Mutating a minibinder against a viral glutaredoxin domain protein

The target is a glutaredoxin domain-containing protein from a viral metagenome: MEETFVKPEEKAYTIYSKSGCPNCIKVKNFLQEKKQSFRVIDCDDYLIEDKELFLNIIQQLANKSVKTFPMVFHNGKFVGGFEDTINHFDVLNAFSDTDF

Starting minibinder: NGYKYIGVSESKLKELLSIIKLLIDKFYYSIEDDTYREFGNYEITAKKDSNGDIVTFWFYDKNDMDTYTKVKYDLETKEIIYAELN

Computed backbone of the complex, before any changes:
């Protein structure tokens, strides 16, 4: 898994997703609506192969304990789940569209 | 039979089957990718398997999104063949 693990994008959002995850669908739809560049990584095969190893890799990349999908990164840095991603986007864009 | 129902009562199975049949029949459901719908007190995701003959449904309780019932529905036999409360 470590050699085949798809790492976060350096200049976009990255969504680690699994099947049957409402918030995975919601965060994808949010970033799509906001016209953000993002990549979705389907983790179903990772979870089938070795769930514990997958979680360890994610926690190393995030530098914190993370067990709940989705796992969202932006520009290689961990953001969090669906609510965290909304907050992150709003903070980053607080001055770009409201400065008129 | 060979069906597995783990932590899911018969009355719950009947309720979920009714919802599944409604979703399949009335919404002309395409599920090649993960889909999301709200229905009653549920947030529901669904995904068709790679063979296209079994749909997996995840029924999340809107008031407790840490809890879901995972259900596998056979499109040919029109029966729930697996159900598990998480």
């Amino acid at each position: 898994m470590e050699e085949t693990f798809v790492k976060p994008e350096e200049k976009a959002y990255t969504i680690y997703s699994k099947s049957g995850c409402p918030n995975c669908i919601k965060v994808k739809n949010f970033l799509q609506e906001k016209k953000q560049s993002f990549r979705v990584i389907d983790c179903d095969d990772y979870l089938i192969e070795d769930k514990e190893l997958f979680l360890n890799i994610i926690q190393q990349l995030a530098n914190k304990s993370v067990k709940t999908f989705p796992m969202v990164f932006h520009n290689g840095k961990f953001v969090g789940g669906f609510e965290d991603t909304i907050n992150h986007f709003d903070v980053l864009n607080a001055f770009s569209d409201t400065d008129f | 039979n060979g069906y597995k129902y783990i932590g899911v009562s018969e009355s719950k199975l009947k309720e979920l089957l009714s919802i599944i049949k409604l979703l399949i029949d009335k919404f002309y459901y395409s599920i090649e990718d993960d889909t999301y719908r709200e229905f009653g007190n549920y947030e529901i995701t669904a995904k068709k398997d790679s063979n296209g003959d079994i749909v997996t449904f995840w029924f999340y309780d809107k008031n407790d999104m840490d809890t879901y019932t995972k259900v596998k529905y056979d499109l040919e036999t029109k029966e729930i063949i697996y159900a598990e409360l998480n």

Every structure, gain and loss described here is a computational estimate, not a measurement.

Trial 1. Q: How does the starting binder fare with E43W in strand 3 and M65I in a loop? A: It ranks far lower. In the parent, Glu43 forms a salt bridge with target Lys26, and Met65 rests on target Pro22. The variant has no reliable binding pose. Tryptophan cannot pair with lysine's charge as glutamate does, which may matter, but either mutation could be responsible.

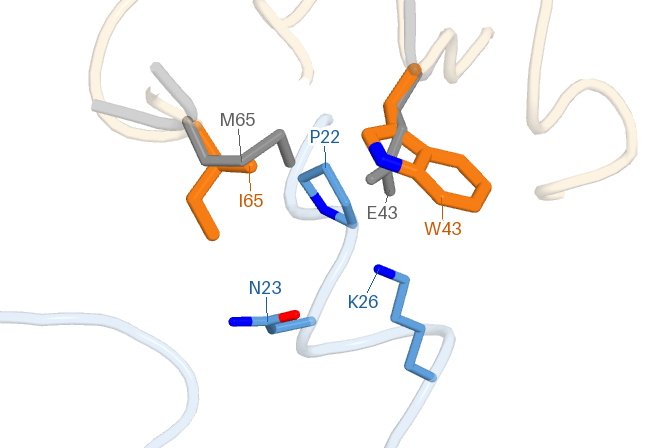
E43W and M65I overlaid on the parent's pose near target Pro22, Asn23 and Lys26, with old side chains gray, new ones orange and target residues blue. Dashes in these pictures mark polar contacts in a single prediction; the text counts only contacts that most of the models share.

Trial 2. Q: What does the loop mutation T35I do? A: It brings a predicted gain and gives the new parent. Threonine and isoleucine both only graze target Ile25, but binder Thr45 gains a hydrogen bond to the backbone of target Gly20. The benefit may therefore be indirect, through a shift in how the binder sits.

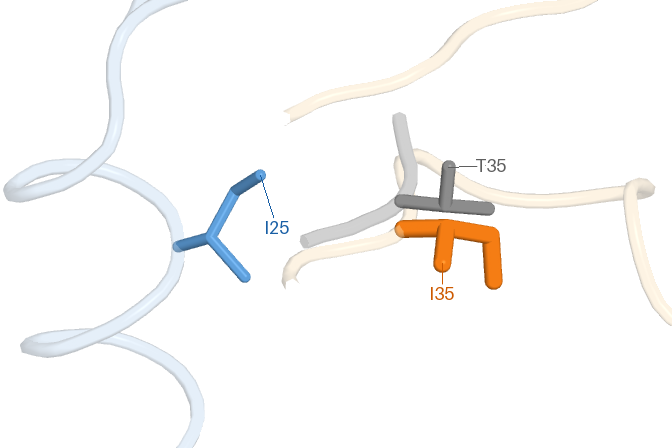
T35I beside target Ile25.

Trial 3. Q: What follows from D34R in a loop and E43P in strand 3? A: Predicted affinity decreases sharply. The parent's Asp34 lies against target Ile25 and its Glu43 pairs with target Lys26, whereas the variant cannot be placed with confidence. Two acids are lost beside a lysine-bearing helix, and proline tends to disrupt strands, so both mutations are plausible causes.

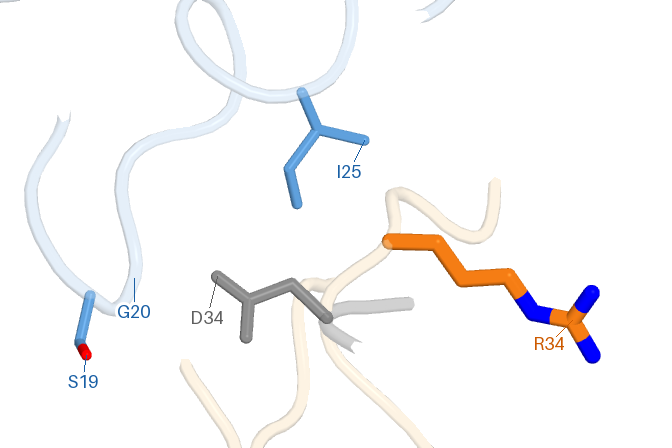
D34R overlaid on the parent's pose near target Ser19, Gly20 and Ile25.

Trial 4. Q: How do Y28G in a loop and T45V in strand 3 compare with the parent? A: They come out ahead in the prediction and are carried forward. Valine gives up threonine's hydrogen bond to target Gly20 but still packs against Gly20, Pro22 and Ile25. A nonpolar side chain of similar shape may suit this patch better. Binder position 28 makes no lasting target contact before or after, though its contribution cannot be excluded.

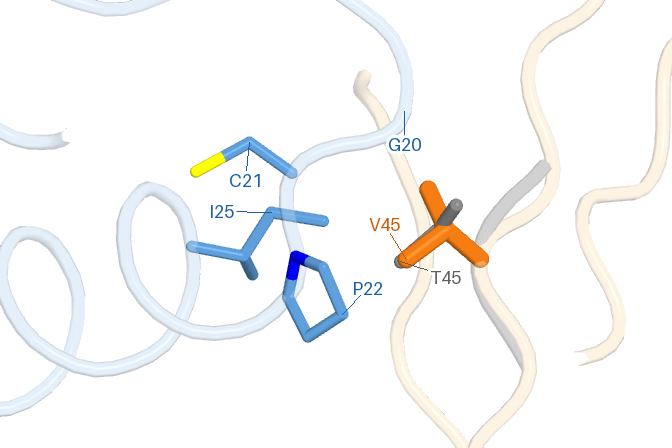
T45V with target Gly20, Cys21, Pro22 and Ile25.

Trial 5. Q: What happens when strand 4 takes W58N and Y60T? A: The predicted loss is large. In the parent, Trp58 covers target Ser19 and Gly20, while Tyr60 hydrogen-bonds to the Gly20 backbone and leans on Pro22. No dependable pose emerges for the variant. Glycine leaves the target's backbone exposed to flat rings, and short polar side chains probably cannot cover the same surface.

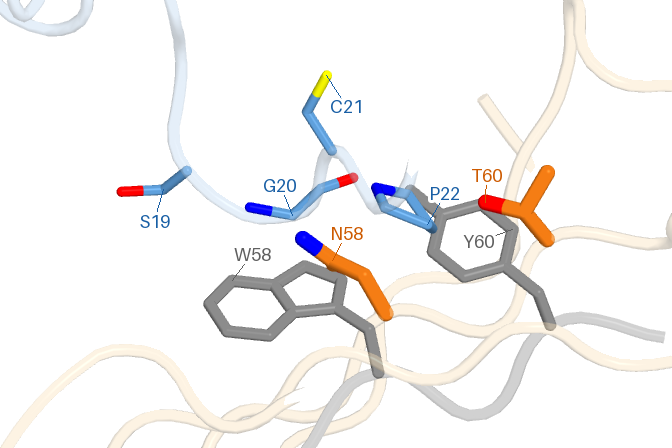
W58N and Y60T with target Ser19, Gly20, Cys21 and Pro22.

Trial 6. Q: Where does the binder rank with Y36Q in strand 2 and Y60V in strand 4? A: Far lower than the parent. Tyr36 packs against target Pro22, Ile25 and Lys26 and, in this parent, hydrogen-bonds to Lys26; glutamine keeps only Pro22 and Ile25. Val60 still meets Pro22 but has no hydroxyl to bond with target Gly20. Binder Glu43 picks up contact with Pro22, apparently too little to compensate.

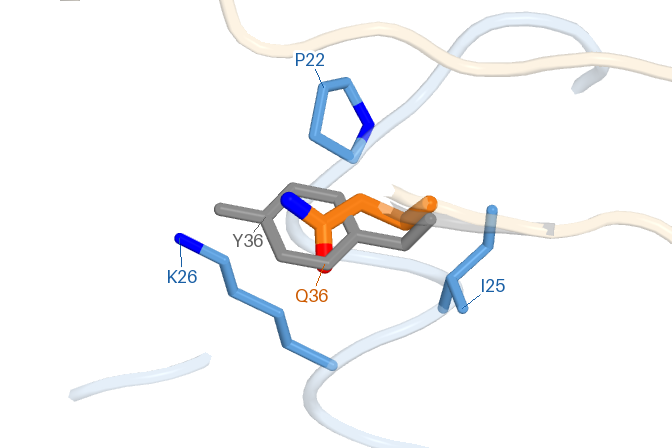
Y36Q with target Pro22, Ile25 and Lys26.

Trial 7. Q: What is the effect of E43Y together with Y60W? A: The pair falls far behind in the prediction, with no trustworthy pose. Tyrosine cannot reproduce Glu43's salt bridge to target Lys26, and the bulkier tryptophan lacks the hydroxyl that Tyr60 offers to target Gly20. This trial cannot separate the two effects.

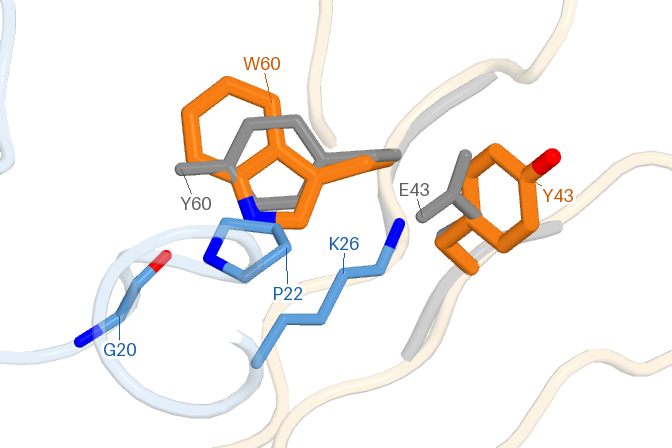
E43Y and Y60W overlaid on the parent's pose near target Gly20, Pro22 and Lys26.

Trial 8. Q: How does the binder respond to D34Y and W58Y? A: It shows a large predicted loss, and its placement becomes uncertain. The parent's Asp34 touches target Ile25, and its Trp58 lies over target Ser19 and Gly20. A large ring may crowd the first site, or a ring smaller than tryptophan's may cover too little of the second.

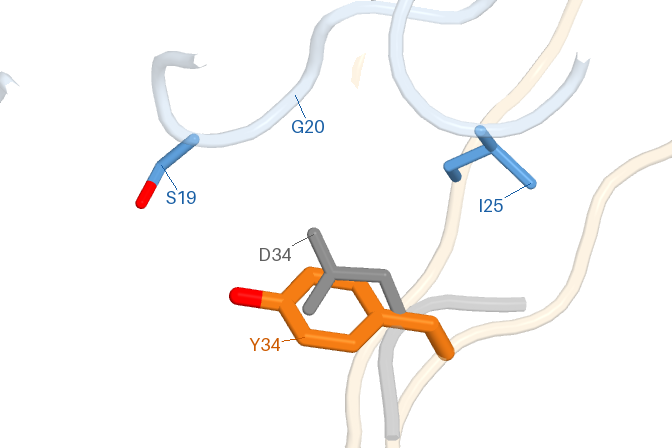
D34Y with target Ser19, Gly20 and Ile25.

Trial 9. Q: What comes of combining D34A with V45L? A: Predicted affinity decreases steeply, and no convincing pose remains. Alanine removes the acid that lies against target Ile25. Leucine is as nonpolar as Val45 but longer, so it may overfill the space beside target Gly20, Pro22 and Ile25. Neither explanation is tested alone.

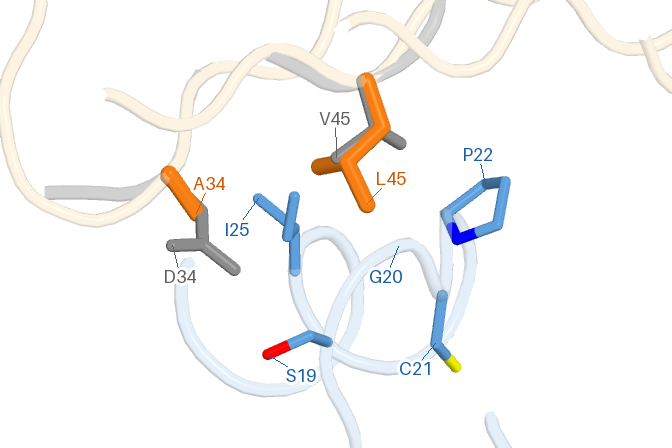
V45L and D34A overlaid on the parent's pose near target Ser19 to Pro22 and Ile25.

Trial 10. Q: How do the loop mutations D33H and M65L fare? A: They rank lower. Asp33 brushes target Lys28, while histidine makes no consistent contact. Leu65 gives up methionine's packing on target Pro22 and only skims Asn23. Methionine's long, flexible chain may reach the proline more easily, although losing an acid near lysine could also contribute.

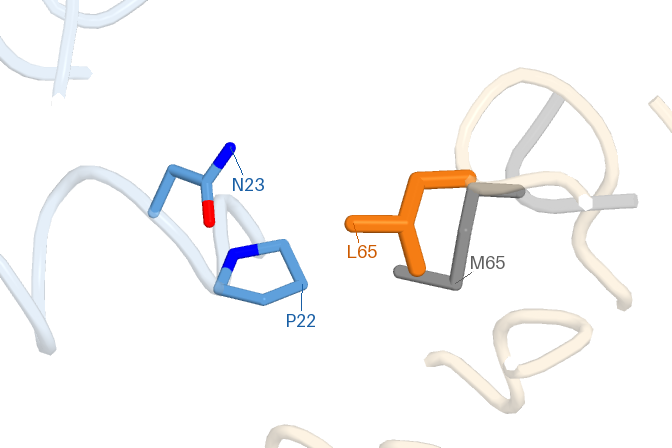
M65L with target Pro22 and Asn23.

Trial 11. Q: What results when K47S in strand 3 accompanies W58Y? A: The variant ranks far lower and lacks a credible pose. Serine is probably too short to keep Lys47's hydrogen bond to target Ser19, and tyrosine offers target Ser19 and Gly20 less surface than Trp58. W58Y also appears in trial 8, which casts suspicion on it, but it has a partner both times.

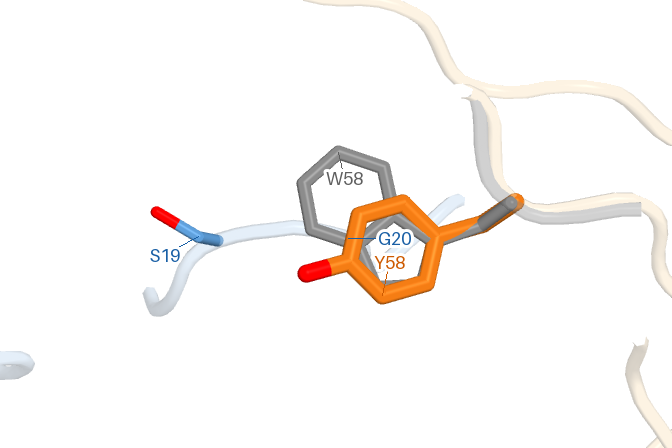
W58Y with target Ser19 and Gly20.

Trial 12. Q: What does E43Y do by itself? A: It causes a large predicted loss. The parent's salt bridge from Glu43 to target Lys26 is no longer possible, and the binder has no well-defined pose. This suggests that the site favors a negative charge over a bulky neutral ring. E43Y is also enough to account for trial 7, leaving the effect of Y60W unknown.

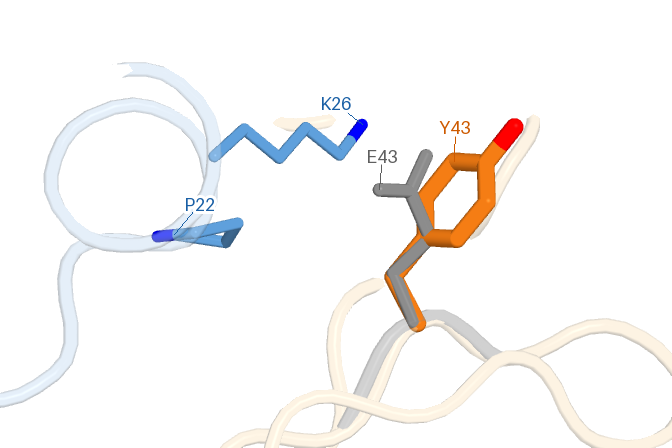
E43Y overlaid on the parent's pose near target Pro22 and Lys26.

Trial 13. Q: What happens with L13G in helix 1 and Y36L in strand 2? A: Predicted affinity increases, and this variant becomes the parent. Leu36 loses tyrosine's hydrogen bond to target Lys26 but, unlike the glutamine of trial 6, keeps the packing on Pro22, Ile25 and Lys26. Nonpolar contact with this helix therefore seems sufficient. Binder position 13 has no stable target contact as leucine or glycine, but the gain belongs to the pair.

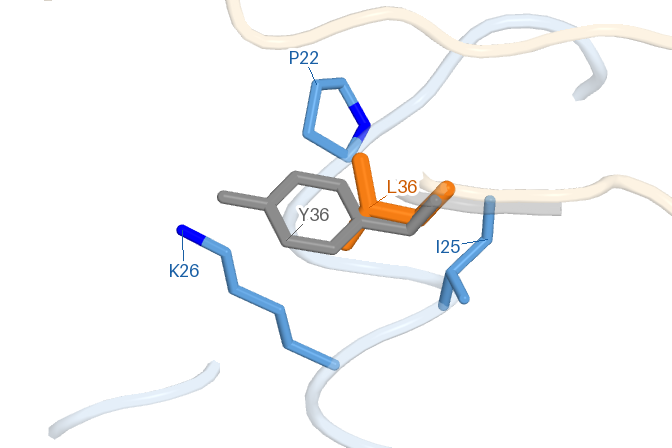
Y36L with target Pro22, Ile25 and Lys26.

Trial 14. Q: How does the new parent take I35V and W58R? A: It drops far behind in the prediction, and the pose becomes unreliable. Ile35 only grazes target Ile25, so trimming it seems the smaller change. The likelier cause is replacing Trp58's broad, rigid ring over target Ser19 and Gly20 with flexible, charged arginine.

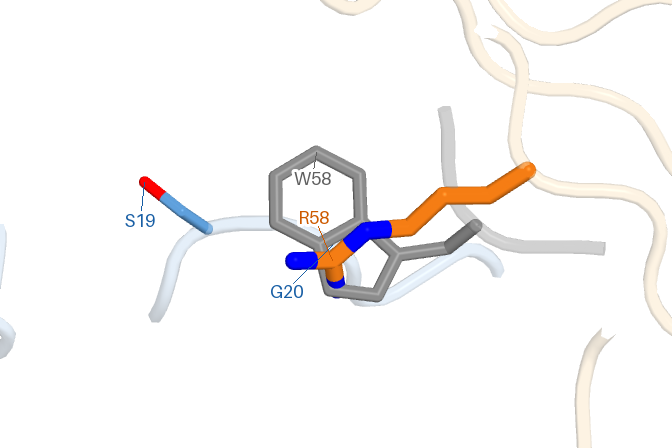
W58R with target Ser19 and Gly20.

Trial 15. Q: What is the outcome of E43S with M65K? A: A large predicted loss, with no confidently placed complex. Serine is short and neutral, so it cannot replace Glu43's salt bridge to target Lys26. Lysine puts a charge where Met65 makes nonpolar contact with target Pro22. Both make the binder more positive, which may be unfavorable near Lys26.

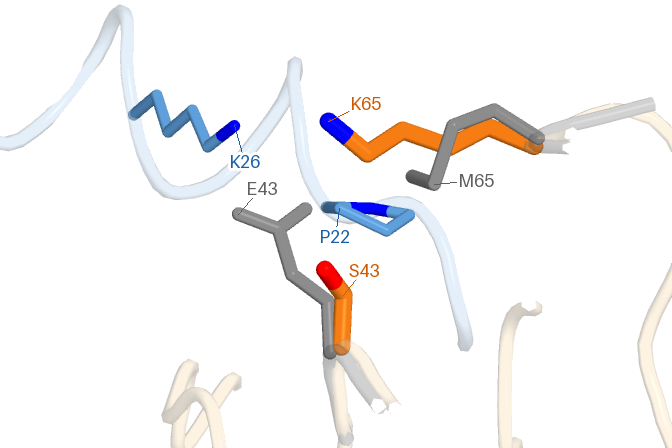
E43S and M65K overlaid on the parent's pose near target Pro22 and Lys26.

Trial 16. Q: Where do L36V and E43Q leave the design? A: They leave it behind the parent in the prediction. Val36 touches the same target residues as leucine: Pro22, Ile25 and Lys26. Gln43 still reaches Lys26, but through a hydrogen bond instead of a salt bridge. That remaining link may explain why the loss is milder than with other replacements of Glu43, though the smaller valine may share the cost.

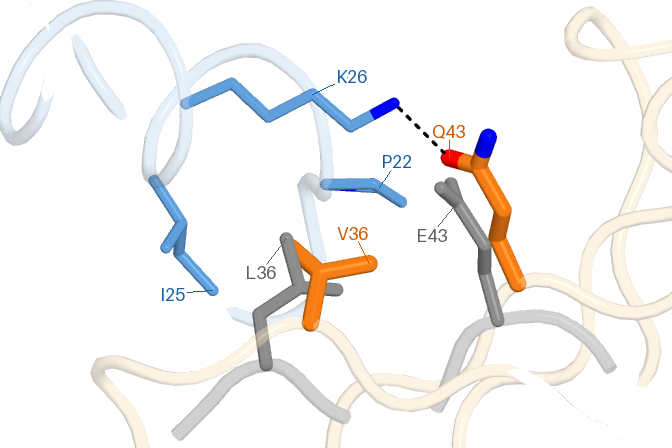
L36V and E43Q with target Pro22, Ile25 and Lys26.

Trial 17. Q: What do the loop mutations Y29E and I35F bring? A: The design ranks higher, and both are kept. Binder position 29 has no persistent target contact either way, and Phe35 only skims target Ile25, as isoleucine does. However, neighboring binder Asp34 gains a salt bridge with target Lys28. The mutations may reposition the loop, but their own contacts do not explain the gain.

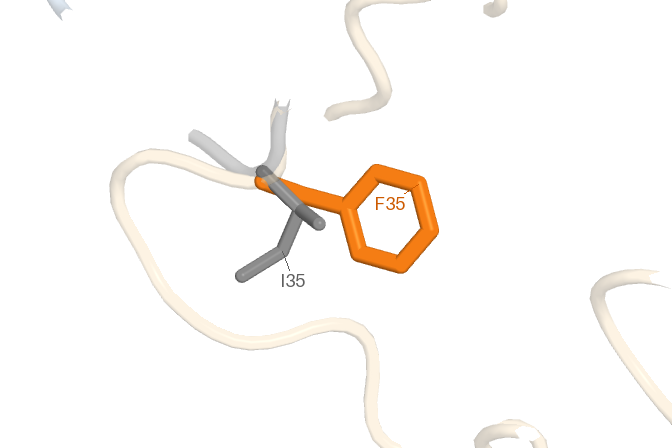
I35F, with no target residue close enough to be drawn.

The best design overall comes from trial 17 and carries L13G, Y28G, Y29E, T35F, Y36L and T45V relative to the start. It ranks far higher than the starting binder, and its interface is predicted with confidence.

Final minibinder: NGYKYIGVSESKGKELLSIIKLLIDKFGESIEDDFLREFGNYEIVAKKDSNGDIVTFWFYDKNDMDTYTKVKYDLETKEIIYAELN

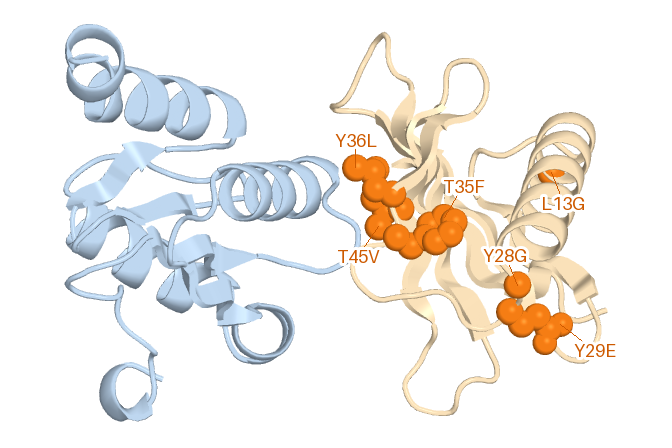
The final complex, with the target pale blue, the binder pale orange and side chains that differ from the start as orange spheres.

For this target, the predictions favor a nonpolar center bordered by charge pairs. At the center, binder Leu36 packs against target Pro22, Ile25 and Lys26, compact Val45 meets Gly20, Pro22 and Ile25, and flexible Met65 reaches Pro22. The target's Ser19–Gly20 loop appears to suit aromatic partners: the broad ring of binder Trp58, and Tyr60 with its hydrogen bond to the backbone.

Around this center, the predictions favor acids at binder positions 43 and 34, facing target Lys26 and Lys28. Binder Lys47 supplies the opposite charge for target Asp44 and a hydrogen bond to Ser19. Hydrophobic residues are favored over threonine at binder position 35, perhaps indirectly.

The clearest thing to avoid is replacing Glu43, since every variant that does so ranks lower and E43Y alone brings a large predicted loss. The predictions also discourage replacing binder Asp34, Lys47, Trp58, Tyr60 or Met65, enlarging Val45, or putting glutamine or valine at position 36, although these cautions all rest on paired mutations.